A tryptophan, set in a loop just ahead of a helix, is the landmark of the site we are looking at. It belongs to our target, the Pathogenicity locus protein of Bacillus weihaiensis, shown here as what may be a single domain. Our binder is a nanobody.

Target: MKNKTPKLPLSQEQKSLLRKKKMKICDIHRLHIEEIQEIFSLTIEEAKTLKGLASFQAIPSIGYELAYKMVHLLGFYRVDQLRMKKWPDVFQQLEQTLGCWTDSCVEDQIICIIHHVNNPDSEKVWYDFTQERKEYRMKHGYPDTRPTMPWYEK

Starting nanobody: QVQLVESGGGLVQAGGSLRLSCAASGFTFGVWRMEWYRQAPGKEREGVAAIADSGHGTRYADSVKGRFTISRDNAKNTVYLQMNSLKPEDTAVYYCNVEVQRPRRPSKDYWGQGTQVTVSA

This is the structural model for those sequences.
Amino acid sequence: MKNKTPKLPLSQEQKSLLRKKKMKICDIHRLHIEEIQEIFSLTIEEAKTLKGLASFQAIPSIGYELAYKMVHLLGFYRVDQLRMKKWPDVFQQLEQTLGCWTDSCVEDQIICIIHHVNNPDSEKVWYDFTQERKEYRMKHGYPDTRPTMPWYEK
Amino acid sequence: QVQLVESGGGLVQAGGSLRLSCAASGFTFGVWRMEWYRQAPGKEREGVAAIADSGHGTRYADSVKGRFTISRDNAKNTVYLQMNSLKPEDTAVYYCNVEVQRPRRPSKDYWGQGTQVTVSA
């Protein structure tokens, strides 16, 4: 896995704290919550948010926009919280929280996240899962409770 | 009705460049991933490049990485494929594709008519 730099809401002062400890922004996802709290003088909730945003962006092809949804909309702050989850259920939870149905790129990215939870050394990217999603939805469809408003109309 | 119309194909010498365009209509263009595929005579159709709705997130077949660039102009409802350093093995009909998603039914793929690219040695 390559060490890409995540997009994180860090102030210039917080970036300086990292430099003093000879740490890179891409290293934050390896820290325990308590370490993040101490380094940045954060509340536990702020540290959970930063941990989650960094951790999801460490997954190949997963950027800030999806990490934001996982953390702020779904409340996940560690990748291992997804170990027992199935991607159709996580995607359904996201759409219910949004109040709208969203495009398949978001769906494919959630499949990618679940894949990486169970296969940490994988280099697969989200568009490698498009065919799996198409086959699943051809066979099973979407739940009857799926929101009817599309994301592009909110 | 969904329509995709490719243009920009033609005959070019190896090492040359072409720029393909795909004009889209009949759907909300800016919200869907767009893709380019190609099919050489006697071969299966293969994916070449894909681009997300925002323009973030591109994918390329290994055979075209570094030579081809996909882009889109959501204001003009158009997706492009810039093809540089063309090789004879790039000779194929190139197709534009969109997967249009619907809340209650499986998604539907739409294809253009294709545009011929021929690369001479």

Every structure and binding effect here is a computed prediction, so none should be taken as a laboratory result. Numbering runs sequentially along each chain, without an antibody scheme.

That tryptophan is the target's W101, and the binder's W32 and P103 lie against it. Nearby, the binder's R33, E99 and D109 form salt bridges with the target's D108, R133 and K134, respectively. We compare each step with the baseline, the best design so far.

## Step 1: position 101

We begin with Q to D at position 101, in CDR3, and the predicted gain is large. Like glutamine, aspartate rests against the target's D103 and S104 and hydrogen-bonds to S104, including its backbone. Elsewhere, the binder's S107 gains a hydrogen bond to the target's R133, and the binder's D53 no longer crowds the like-charged D103. The shorter side chain may let the loops settle more comfortably. This becomes the baseline.

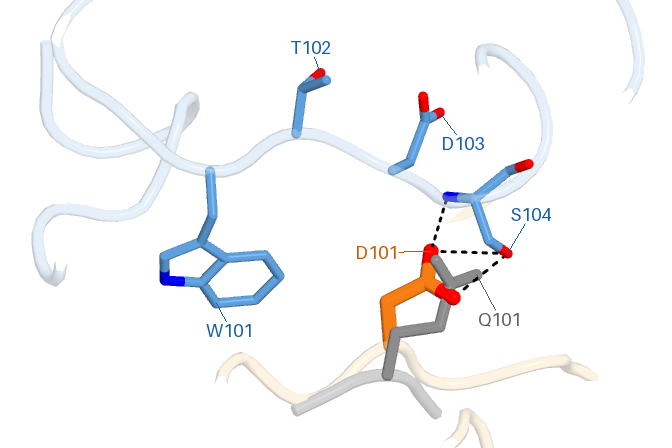
Q to D at position 101, with the old side chain gray, the new one orange, and the target's W101, T102, D103 and S104 blue. In every panel, a dashed line is a polar contact in that particular model; the text follows the consensus of the predictions, so the two can differ.

## Step 2: positions 101, 102 and 104

Next come D to E at position 101, R to N at position 102 and R to N at position 104. The design scores far below the baseline, and the model cannot place it reliably. In the baseline, D101 holds the target's S104, while both arginines make backbone-mediated hydrogen bonds with the target's R146. We cannot tell which substitution matters, and we keep none.

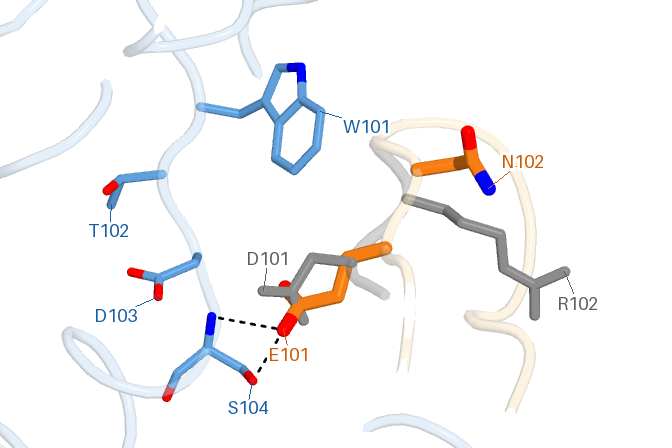
D to E at position 101 and R to N at position 102, with the target's W101, T102, D103 and S104.

## Step 3: position 53

With D to P at position 53, in CDR2, the predicted effect is neutral. Aspartate only grazes the target's W151, and proline finds no lasting partner, so little is exchanged. The baseline stands.

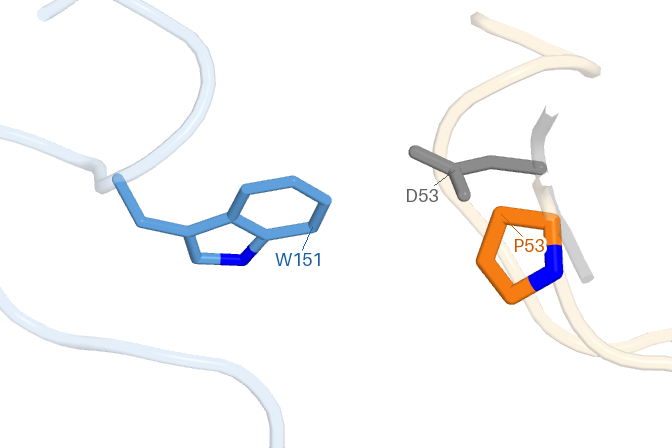
D to P at position 53, with the target's W151.

## Step 4: position 107

S to R at position 107, in CDR3, brings a large predicted loss. Serine hydrogen-bonds to the target's R133, whereas the arginine design has no dependable binding arrangement. A long, positive side chain plausibly fits poorly beside another arginine. Serine stays.

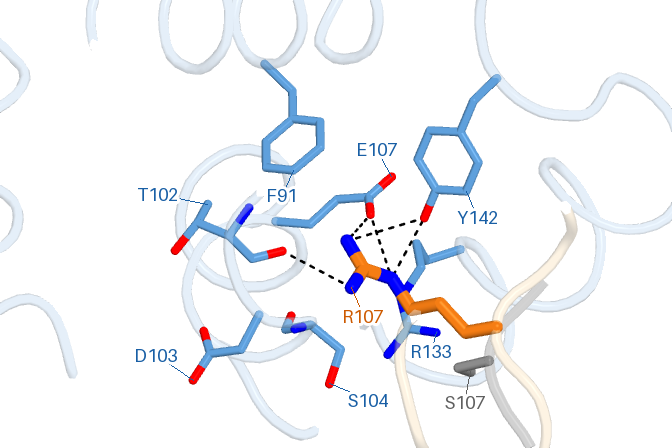
S to R at position 107, with target residues including S104, E107, R133 and Y142.

## Step 5: position 52

For A to F at position 52, in CDR2, the predicted effect is positive. Alanine makes no consistent contact, but the phenyl ring reaches the target's C105, W126 and Y127, a natural setting for an aromatic group. The binder's R33 also picks up contact with the target's C105, a salt bridge to D108 and a hydrogen bond to T130, so the benefit may be partly indirect. We carry F52 forward.

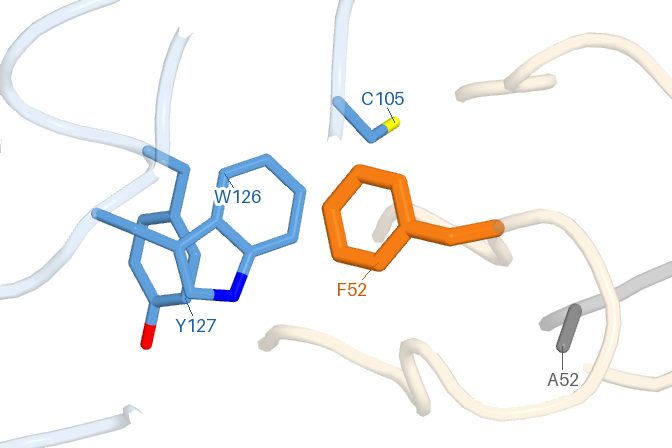
A to F at position 52, with the target's C105, W126 and Y127.

## Step 6: position 105

R to Y at position 105, in CDR3, scores about level with the baseline. Either residue merely brushes the target's Y142, which suggests that this side chain contributes little. We leave it as arginine.

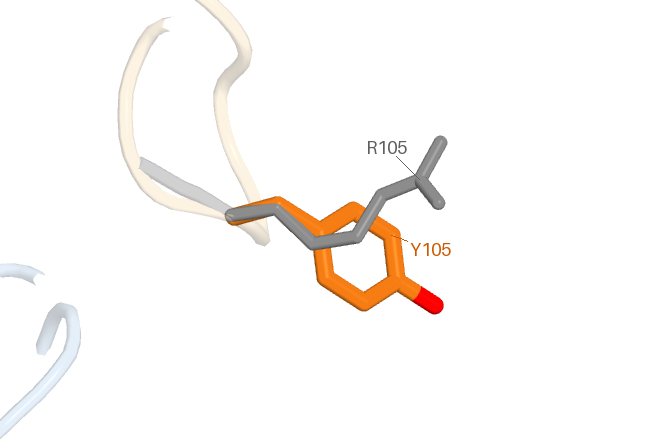
R to Y at position 105, with no target residue near enough to be drawn.

## Step 7: position 106

Next door, P to Y at position 106 gives a strongly negative predicted effect. Both residues lie against the target's R137 and M138, so the contacts do not explain the loss. Proline's ring restricts the backbone and may help hold CDR3 in shape. It stays.

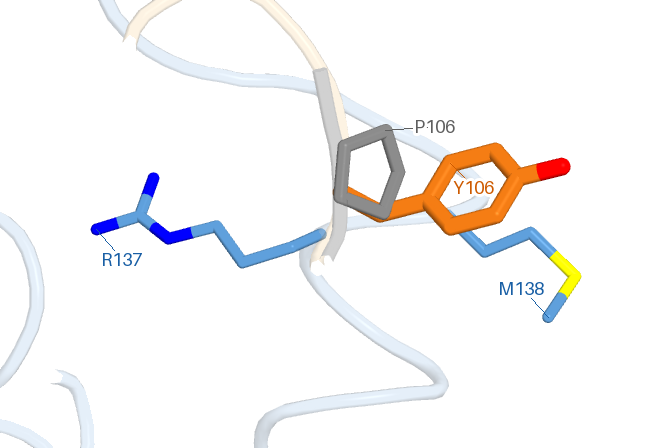
P to Y at position 106, with the target's R137 and M138.

## Step 8: position 103

P to F at position 103, also in CDR3, scores below the baseline. Phenylalanine keeps proline's contact with the target's W101 and its backbone hydrogen bond to R146, and adds packing against R146 and T148. But the binder's R104 gives up its hydrogen bonds to the backbone of the target's P143 and R146, pairing with D144 instead. The new contacts apparently do not repay that rearrangement, and we keep proline.

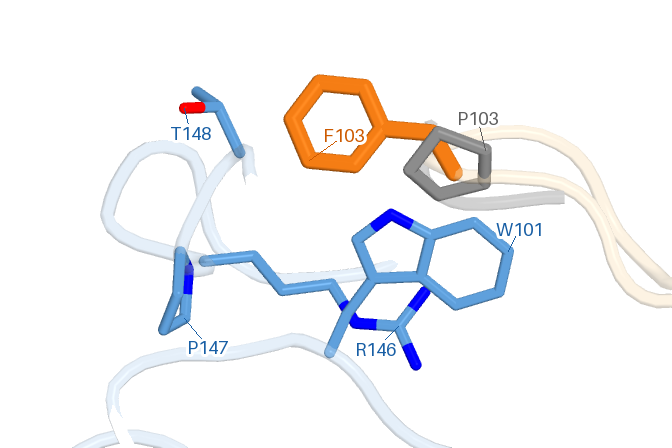
P to F at position 103, with the target's W101, R146, P147 and T148.

## Step 9: position 106

Now take P to W at position 106, where we get a predicted loss. Tryptophan meets the same target residues as proline, R137 and M138. It costs less than tyrosine despite being larger, so bulk alone is an unlikely explanation. The baseline is unchanged.

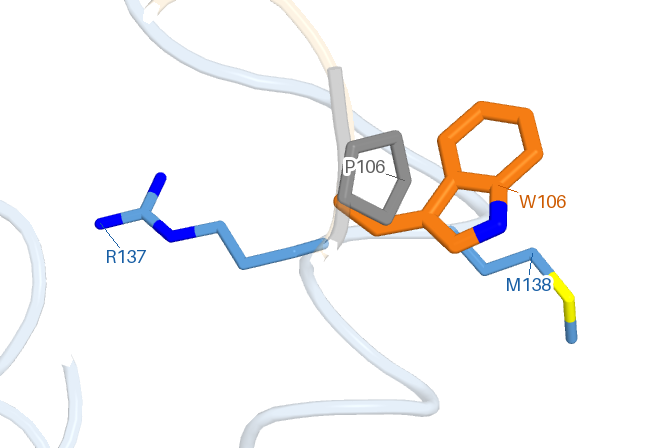
P to W at position 106, with the target's R137 and M138.

## Step 10: positions 31, 52 and 101

Here we combine V to Y at position 31, F to M at position 52 and D to Y at position 101. The predicted loss is large, and the placement of the binder becomes uncertain. The substitutions involve separate patches of the target: W151 and Y152 under the binder's V31 in CDR1, the aromatic patch under F52, and S104 beside D101. Their effects cannot be separated, and all are dropped.

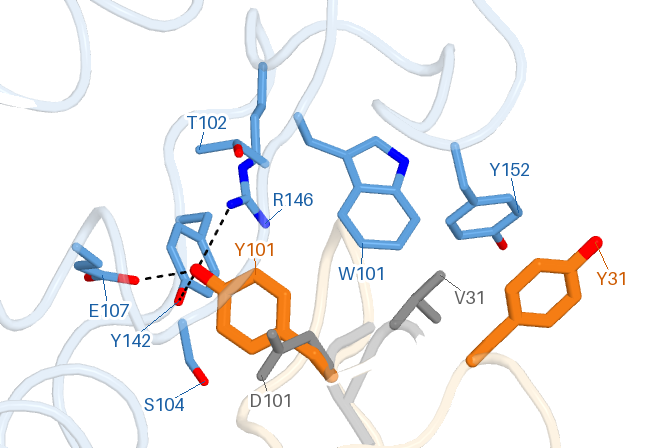
D to Y at position 101 and V to Y at position 31, with target residues including W101, S104 and Y152.

## Step 11: positions 51, 53 and 105

Together, I to L at position 51, D to P at position 53 and R to G at position 105 score above the baseline. Position 51 stays off the target, and position 105 still only skims the target's Y142. At position 53, an acid near the target's acidic D103 gives way to a proline nestled against D103 and C105. The binder's H56 gains a hydrogen bond to that D103, and its E99 a salt bridge to the target's K134, while its R33 and D101 shed some packing.

Relief of charge repulsion is a plausible reason, but this proline alone was neutral on an earlier baseline, so the credit stays with the group. All three are carried forward.

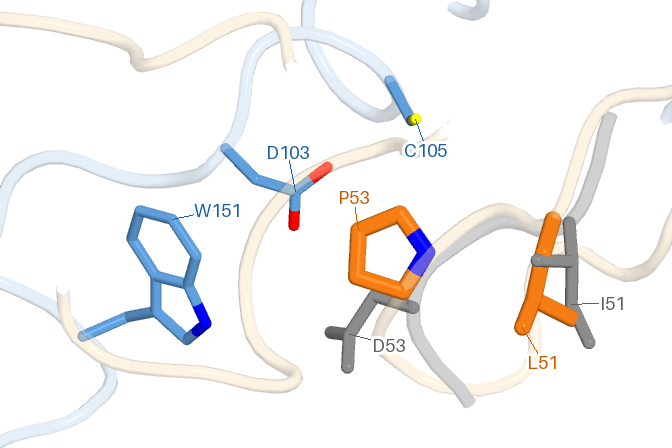
D to P at position 53 and I to L at position 51, with the target's D103, C105 and W151.

## Step 12: position 107

On this baseline, S to R at position 107 has a negative predicted effect. Arginine forms a salt bridge with the target's E107, hydrogen-bonds to Y142 and the T102 backbone, and leans on S104. However, it sits near the positive R133 and R146, and serine's bond to R133 is gone. The binder's D101 also loses its hydrogen bonds to the target's S104, though it gains a salt bridge to R146. The new contacts seem to be worth less than those displaced, so serine remains.

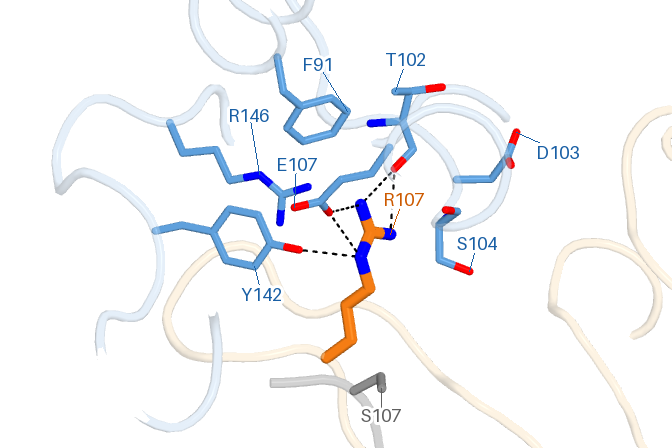
S to R at position 107, with target residues including T102, S104, E107, Y142 and R146.

## Step 13: positions 101, 102 and 104

D to F at position 101, R to G at position 102 and R to L at position 104 together produce a large predicted loss. Phenylalanine touches the target's W101, S104 and R133, but the hydrogen bonds to S104 vanish. Glycine and leucine hardly reach the target, and the bonds to its P143 and R146 go too. Losing this polar network probably explains the result, though no single substitution can be blamed. We keep none.

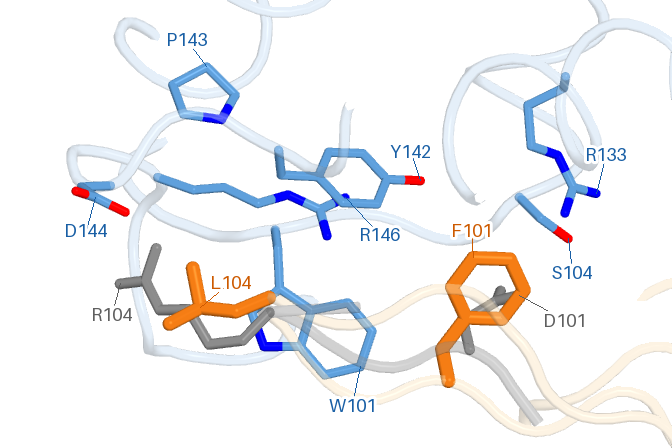
D to F at position 101 and R to L at position 104, with target residues including W101, S104, R133, P143 and R146.

## Step 14: position 52

F to A at position 52 leaves the prediction essentially unchanged. Alanine touches the target's W126, and its backbone hydrogen-bonds to Y127. The binder's R33 spreads over the target's C105, Y127 and T130, perhaps compensating for the ring, while the binder's P53 and H56 lose contacts. The value of phenylalanine thus appears to depend on its surroundings. The baseline retains it.

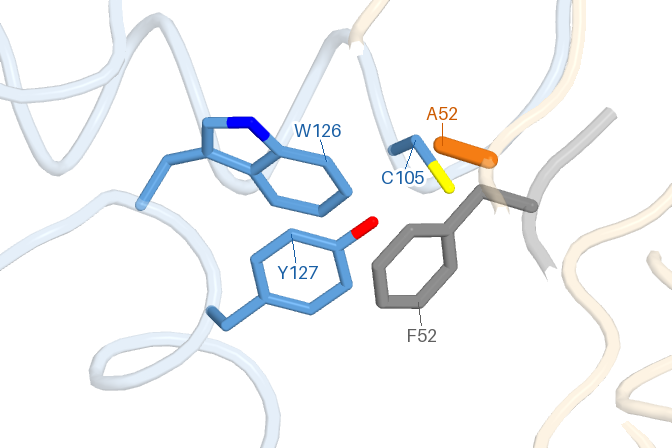
F to A at position 52, with the target's C105, W126 and Y127.

## Step 15: position 106

With P to G at position 106, the design scores below the baseline. Contact with the target's R137 and M138 disappears, leaving only a faint touch on Y142. Glycine, tyrosine and tryptophan all lack proline's backbone constraint, which may be their common weakness. Proline stays.

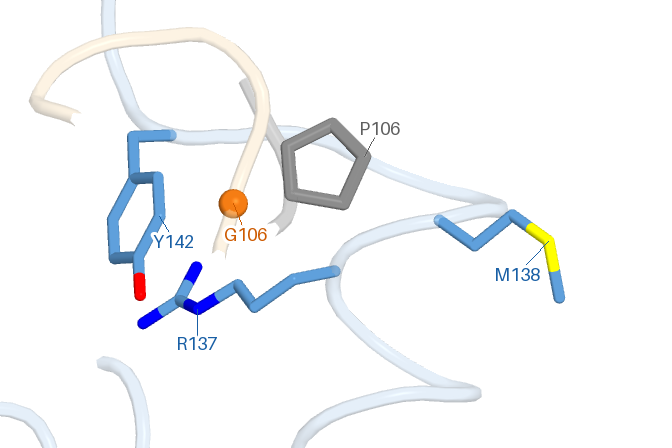
P to G at position 106, with the target's R137, M138 and Y142.

## Step 16: positions 53, 105 and 107

We make P to F at position 53, G to A at position 105 and S to D at position 107, and the predicted effect is strongly negative. Phenylalanine loses proline's contacts with the target's D103 and C105, while alanine, like glycine, scarcely meets Y142. Aspartate forms a salt bridge with the target's R133 and touches K134. That attractive pairing does not rescue the combination, whose individual effects remain unknown. The baseline holds.

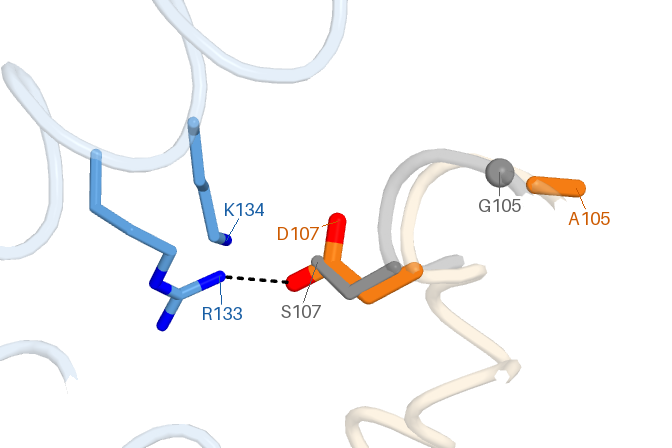
S to D at position 107 and G to A at position 105, with the target's R133 and K134.

## What the target wants

The best design is the one from step 11, carrying L51, F52, P53, D101 and G105. It scores far above the starting nanobody, with a confidently modelled interface.

Final nanobody: QVQLVESGGGLVQAGGSLRLSCAASGFTFGVWRMEWYRQAPGKEREGVAALFPSGHGTRYADSVKGRFTISRDNAKNTVYLQMNSLKPEDTAVYYCNVEVDRPRGPSKDYWGQGTQVTVSA

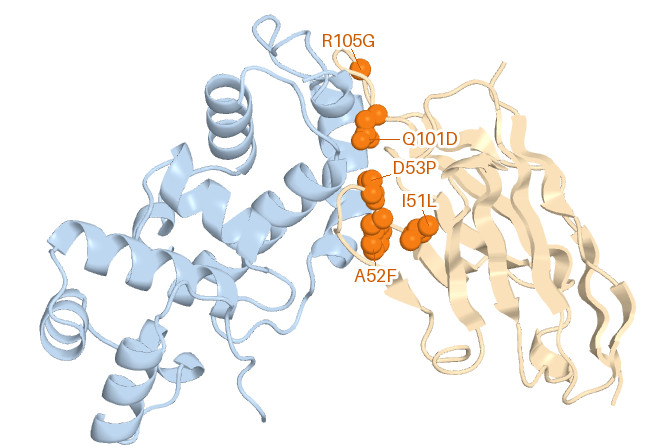
The final complex, with the target pale blue, the binder pale orange and the side chains that differ from the start as orange spheres.

The predictions favor a CDR3 with a short acid at position 101, hydrogen-bonded to the target's S104, and a serine at position 107 facing the target's R133. They favor prolines at binder positions 103 and 106, against the target's W101 and its R137 and M138, respectively. The binder's R102 and R104 tie this loop to the target around P143 and R146, though neither is tested alone. Position 105 looks tolerant.

In CDR2, phenylalanine at position 52 suits the target's C105, W126 and Y127, although alanine does about as well in the final context. Proline at position 53 is favored only as part of a group. Around these, the modelled interface retains the binder's V31 and W32 against the target's aromatic residues, and salt bridges from the binder's R33, E99 and D109 to the target's D108, R133 and K134.

The predictions argue against arginine at position 107, against replacing either CDR3 proline with the residues tried, and against combinations that remove D101. Above all, they discourage adding contacts at the expense of the hydrogen bonds that appear to seat CDR3.